A minibinder against a Marchantia SKP1 component POZ domain protein

The binder covers a mostly helical surface of the SKP1 component POZ domain-containing protein from Marchantia polymorpha, where isoleucine, valine, methionine and tyrosine side chains lie beside lysines and an arginine. The 68-residue minibinder meets it with its first and second helices. Every structure and binding outcome here is computed, and none is measured.

Target sequence: MDRKAADNNKTMDAEMKVNMVRLMSSDGEIFELEEEAASQSQAIKSLIETLGTDEPIQLPYVSRKILATMVRICKSKLESQNLLKRSNQKS

Starting binder: SFDNEAKLRVLREDKDAITKREDFIILAKLFGFEVKERDGNPYFEIRAGGRRYAIMFRNDRVYIYEIN

Co-folded model of the target and the binder:
Amino acid sequence: MDRKAADNNKTMDAEMKVNMVRLMSSDGEIFELEEEAASQSQAIKSLIETLGTDEPIQLPYVSRKILATMVRICKSKLESQNLLKRSNQKS
Amino acid sequence: SFDNEAKLRVLREDKDAITKREDFIILAKLFGFEVKERDGNPYFEIRAGGRRYAIMFRNDRVYIYEIN
């Protein structure tokens, strides 16, 4: 009768070792990215260390467009690092 | 170092979308650049790939200049 077993996968996030952070623009738009990528912005890294990642980090002075550009920069560096690792690999 | 090359690439791609002075200044400060001013135009400098660049907001647009 009581089947409140959490078959909705409440434990999946713990298995991946990937911490996500949510950032909220002044327009209220939420951007989600890996904590490691977000930490490439020193300002965001400091906020993560101060506030944690349990709730969206509000950036009331950062518009949606500018936050999107920041996120693109953060993700772009990670992709470049991965490409360098592949070029150093040999068969 | 390597971070500045990625920042420069994204700025070249996104520069036409940055049309507000305040947004330009905020983006620069998010990455810790010192914002300077010339003739009322905010700008900052970066070094990437052994070269120096000035990124300036002027006439409601971002301009990128290589400097020596």

Each step makes substitutions in the baseline, the best design so far. Substituted residues always belong to the binder.

Step 1 combines Val10Ser, Leu30Trp and Phe31Gly, and predicted affinity decreases sharply. In the baseline, Val10 on helix 1 touches the target's Arg72 and Ile73. On helix 2, Leu30 lies against target Val62 and Met70, and Phe31 against Ser41, Met70 and Ile73. The variant has no reliable pose, perhaps because it strips nonpolar surface from positions 10 and 31 while crowding position 30.

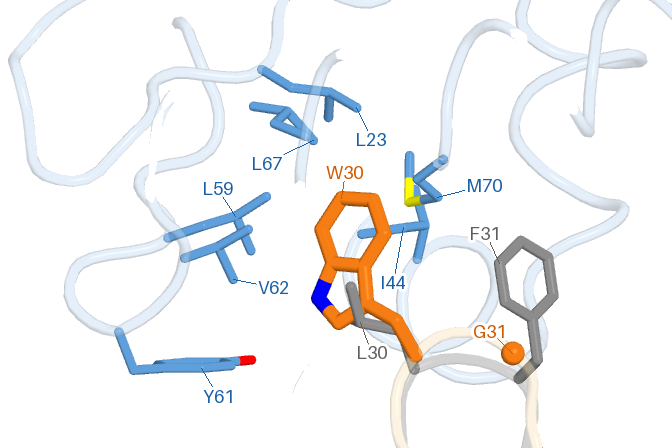
Leu30Trp and Phe31Gly, laid onto the baseline pose near Ile44, Val62 and Met70, with old side chains gray, new ones orange and target residues blue. Here and below, any dashes link polar atoms that lie close in one sampled model; the description keeps to bonds found in a majority of the models.

Step 2, with Phe2Tyr, Asp23Thr and Phe31Ser, is predicted to impair binding severely. Phe2 only grazes the target's Leu84, while Asp23 on helix 2 rests on its Ile66. The model cannot place the variant with confidence. Losing the Phe31 ring is a plausible cause, though not an isolated one.

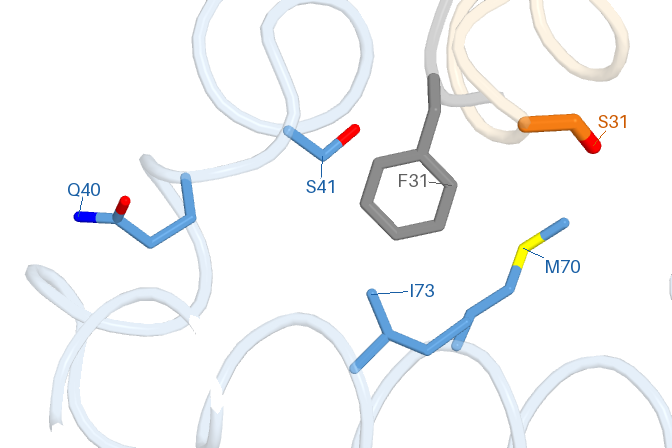
Phe31Ser beside target Ser41, Met70 and Ile73.

For Glu13Ser, Asp14Ser and Ile26Phe in step 3, the predicted effect is strongly negative. Both helix 1 acids form salt bridges with the target's Arg72, which serine cannot replace, and Ile26 on helix 2 leans on target Tyr61. Lost charge pairing or added bulk could explain why no dependable complex emerges.

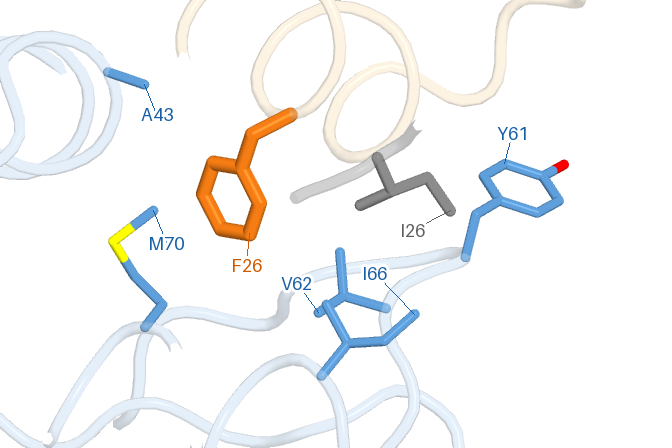
Ile26Phe near target Tyr61, Val62 and Ile66.

Step 4 tests Val10Thr alone, and predicted binding is essentially unchanged. Threonine keeps the contact with target Ile73 but gives up the one with Arg72. Its branched, valine-like shape probably makes the hydroxyl tolerable. The baseline retains valine.

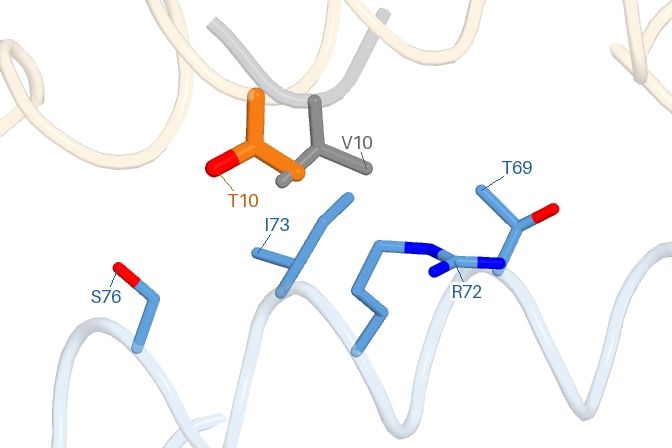
Val10Thr beside target Arg72 and Ile73.

With Ala17Asp, Asp23Val and Phe31Gln, the step 5 variant is far less likely to bind, by the model. Ala17 on helix 1 had only brushed the target's Lys65, and Asp23 had met Ile66. No credible pose shows whether the new aspartate reaches the lysine, and a polar amide at position 31 is probably a poor partner for target Met70 and Ile73.

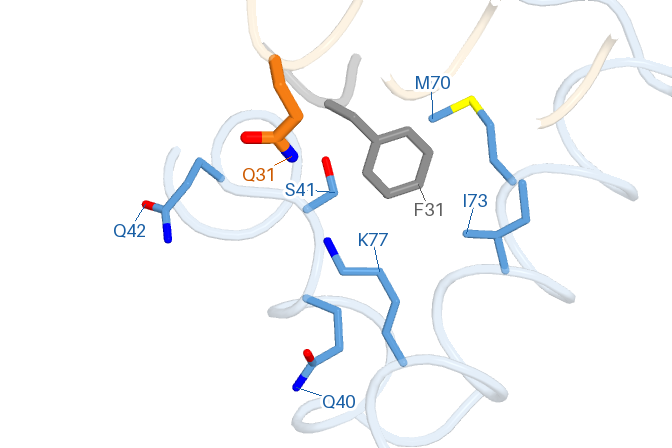
Phe31Gln near target Ser41, Met70 and Ile73.

Step 6 makes the single substitution Phe31Tyr, and predicted binding is greatly reduced. One added hydroxyl on the ring that lay against target Ser41, Met70 and Ile73 is enough to leave the pose uncertain. The site seems to have little room for extra length or a buried polar group. With the glycine, serine and glutamine variants, this suggests a need for a large, wholly nonpolar side chain.

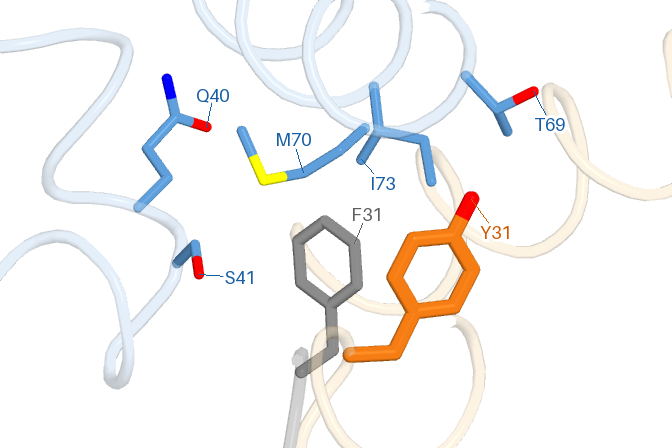
Phe31Tyr, laid onto the baseline pose near target Ser41, Met70 and Ile73.

Step 7 brings Ile26Arg, Leu27Tyr and Leu30Arg to helix 2, and predicted affinity decreases steeply. The original residues cover the target's Tyr61, Val62, Ile66, Thr69 and Met70. The variant finds no convincing placement, as might be expected when charged and bulky groups face a largely hydrophobic patch.

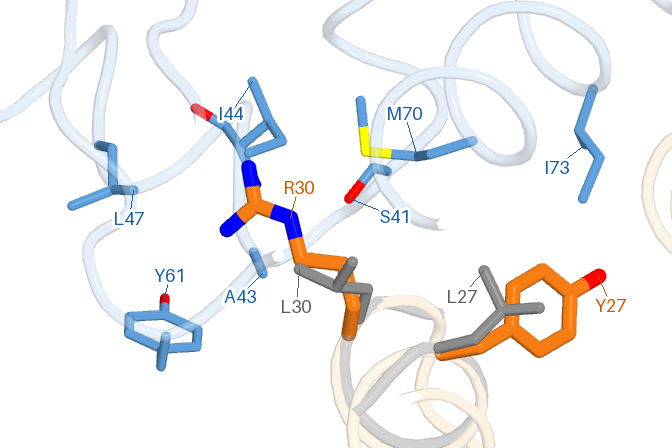
Leu30Arg and Leu27Tyr, laid onto the baseline pose near target Ile44, Tyr61 and Met70.

In step 8, Ala6Ser, Arg9Lys and Asp23Phe have a large negative predicted effect. On helix 1, Ala6 skims target Ser76 and Lys77, and Arg9 skims Ser76 and Ser80. Asp23 has the firmer contact, with Ile66, so a bulky ring there may be what unsettles the pose, but the three substitutions cannot be separated.

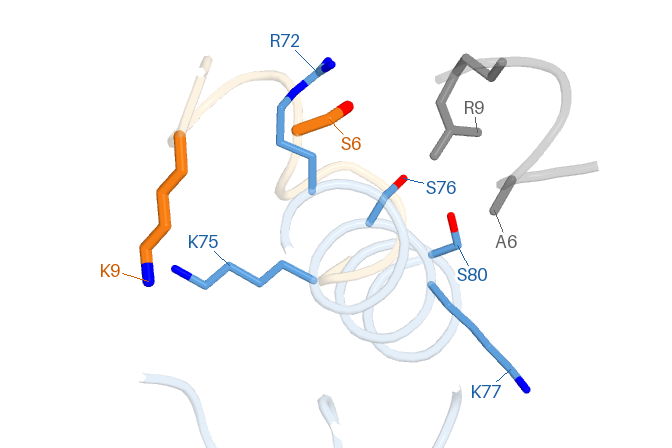
Arg9Lys and Ala6Ser, laid onto the baseline pose near target Ser76, Lys77 and Ser80.

Step 9 introduces Phe2Arg, and predicted affinity increases. At the start of helix 1, a faint contact with target Leu84 gives way to an equally faint one with Lys77. These contacts do not explain the gain, although arginine generally suits an exposed position better than phenylalanine does. Arg2 joins the baseline.

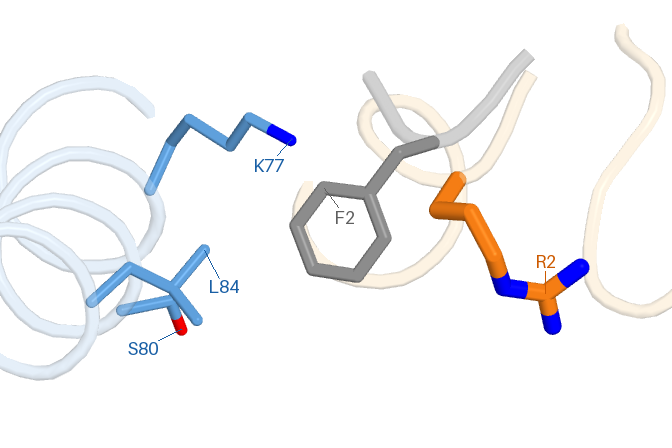
Phe2Arg near target Lys77, Ser80 and Leu84.

Step 10 groups Ile18Phe, Glu22Arg and Tyr43Phe, which are predicted to impair binding heavily. Ile18, in the loop between the helices, hardly reaches the target's Ile66. Glu22 on helix 2 and Tyr43 on the second strand make no consistent target contact. The old contacts therefore do not account for the loss of a reliable pose, and an effect on the binder's own fold is possible.

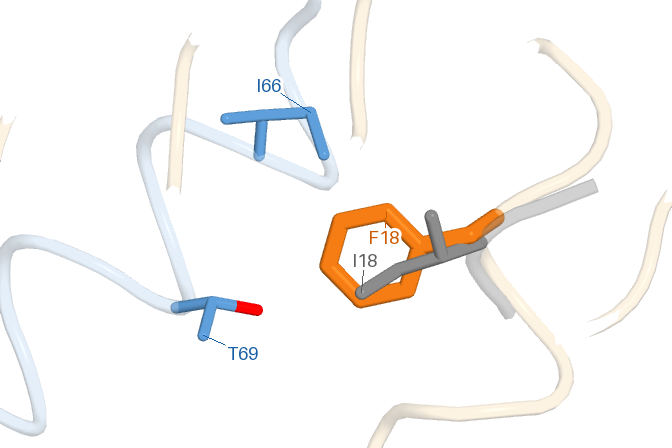
Ile18Phe near target Ile66 and Thr69.

With Lys7Ile, Val10Ile and Ile26Ala in step 11, predicted binding is greatly improved. Ile7 keeps the lysine's contact with target Ile73, and Ile10 keeps the valine's with Arg72 and Ile73. Ala26 now only grazes target Tyr61 and Val62, where isoleucine had packed. Elsewhere, binder Leu30 gains target Ile44, while binder Asp3 stops packing against Lys77. More hydrophobic cover for Ile73 may help, and a small residue at 26 may let helix 2 settle, but neither is tested separately. All three carry forward.

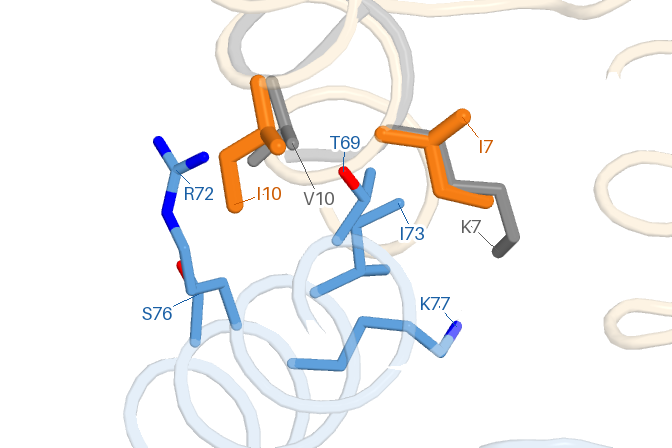
Val10Ile and Lys7Ile around target Arg72, Ile73 and Lys77.

Step 12 tries Leu27Gln alone, and the model makes this variant much less likely to bind. In the current baseline, Leu27 nestles against the target's Ile66, Thr69 and Met70. Glutamine is similar in size yet yields no trustworthy pose, which points to the cost of burying a polar amide there.

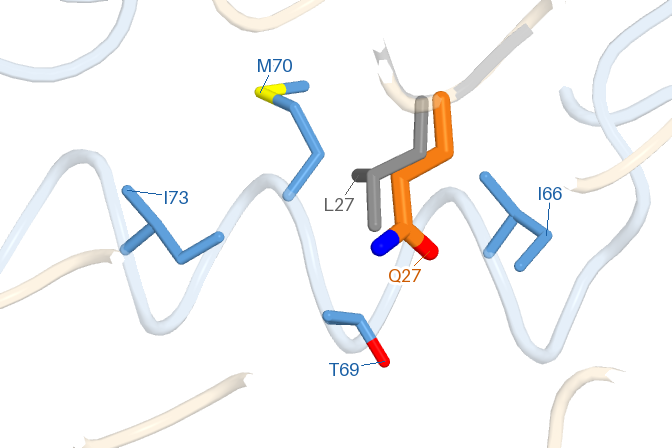
Leu27Gln, laid onto the baseline pose near target Ile66, Thr69 and Met70.

Step 13 applies Ala17Phe, Asp23Asn and Leu27Ile, and predicted affinity decreases by a wide margin. The old residues face the target's Lys65, Ile66, Thr69 and Met70, and the new ones cannot be placed reliably. Isoleucine is still hydrophobic, so its shape may matter at 27, but added bulk at 17 or lost charge at 23 could equally be responsible.

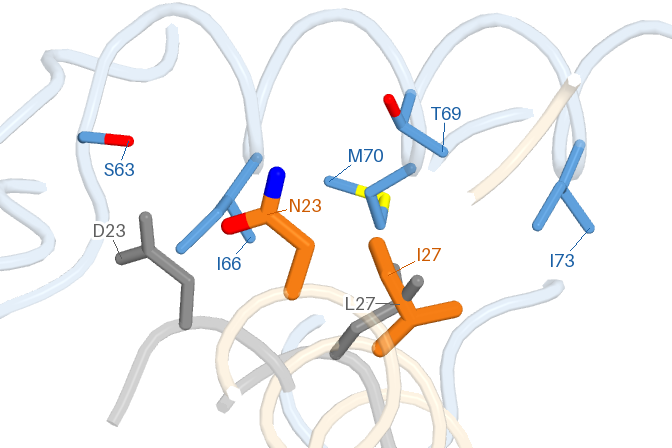
Leu27Ile and Asp23Asn near target Ile66, Thr69 and Met70.

The predicted effect of Ile10Met, Leu30Ser and Gly32Gln in step 14 is strongly negative. Ile10 had covered target Arg72 and Ile73, and Gly32, in the loop after helix 2, had brushed Gln42. Leu30 had packed against target Ile44, Val62 and Met70, with hydrogen bonds to Ser41 and the backbone of Gln42 and Ala43. Serine cannot fill that space, and glutamine may strain a turn suited to glycine. Either could explain the unresolved pose.

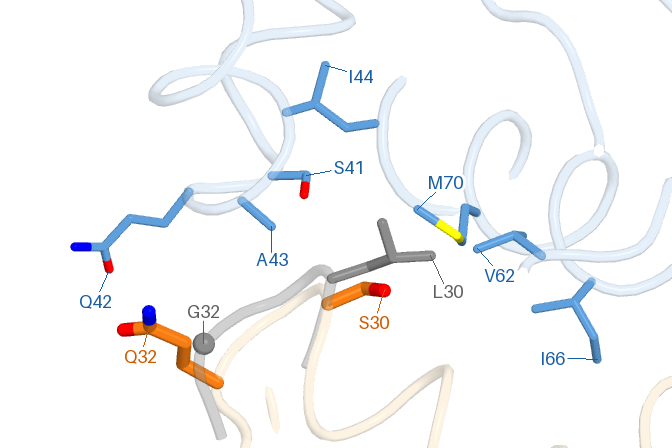
Leu30Ser and Gly32Gln near target Ser41, Gln42, Ile44 and Met70.

Step 15 combines Ala6Ile, Ile18Phe and Phe24Leu, and is predicted to improve binding. Ile6 lies against target Ser76 and Lys77, as alanine did in the baseline, but offers more surface. Phe18 packs onto target Ile66, which isoleucine had only skimmed, and position 24 on helix 2 stays clear of the target. Binder Asp3 and Ala26 gain packing against Lys77 and Tyr61 respectively, while Arg9 loses a hydrogen bond to Ser76 and Leu27 leaves Thr69 and Met70. Fuller cover at the edges may outweigh those losses. All three enter the baseline, so Phe18, also present in step 10, is acceptable in this setting.

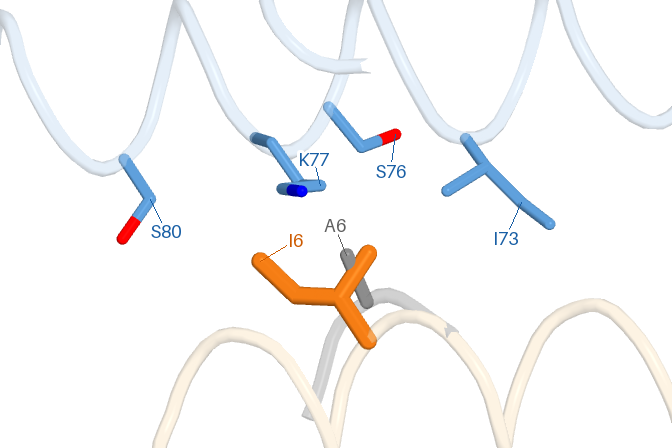
Ala6Ile near target Ile73, Ser76 and Lys77.

Under Ala17Gly, Ala26Lys and Leu30Ala in step 16, predicted binding is sharply reduced. The binder adopts a different pose. Position 17 loses target Lys65, and Lys26 merely brushes Tyr61, where alanine had packed against both Tyr61 and Val62. Ala30 touches Tyr61 in place of the leucine's partners, Ile44, Val62 and Met70, and the hydrogen bond to Ser41 is gone. This fits a role for Leu30 as an anchor, without isolating it.

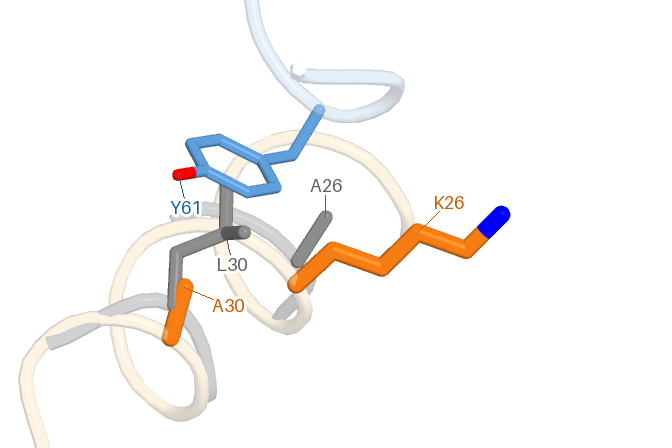
Leu30Ala and Ala26Lys near target Tyr61, with the old binder laid onto the new pose.

Step 17 tests Arg9His, and predicted binding stays about the same. Arginine only grazes target Ser76, and histidine makes no lasting contact, so this position appears to contribute little. The baseline keeps arginine.

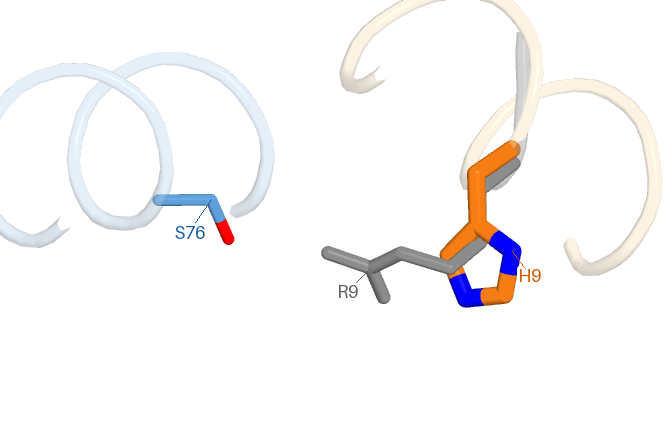
Arg9His near target Ser76.

The best design overall comes from step 15 and carries Phe2Arg, Ala6Ile, Lys7Ile, Val10Ile, Ile18Phe, Phe24Leu and Ile26Ala. Its modelled interface is confident, and its predicted binding is far better than that of the start.

Final binder: SRDNEIILRILREDKDAFTKREDLIALAKLFGFEVKERDGNPYFEIRAGGRRYAIMFRNDRVYIYEIN

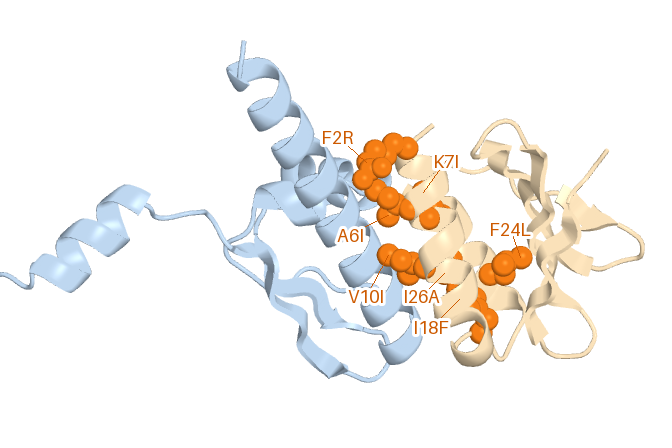
The final complex, with the target pale blue, the binder pale orange and side chains that differ from the start as orange spheres.

The predictions favor a hydrophobic centre on helix 2, with binder Phe31 against target Met70, Ile73 and Cys74, Leu30 against Ile44, Val62 and Met70, and Leu27 against Ile66. The clearest things to avoid are a hydroxyl on the ring at 31 and a polar amide at 27, since each alone greatly reduces predicted binding. Every replacement of Leu30 or Asp23 also fares poorly, though always alongside other substitutions.

Around that centre, the predictions favor isoleucines at binder positions 6, 7 and 10 along the target helix bearing Ile73, phenylalanine at 18 over Ile66, and a small residue at 26 facing Tyr61, all supported by grouped substitutions. At the rim, the best model pairs binder Glu13 and Asp14 with target Arg72, and Asp3 with Lys77, so acids there are worth keeping. Arginine is favored over phenylalanine at position 2, and position 9 appears to leave room for variation.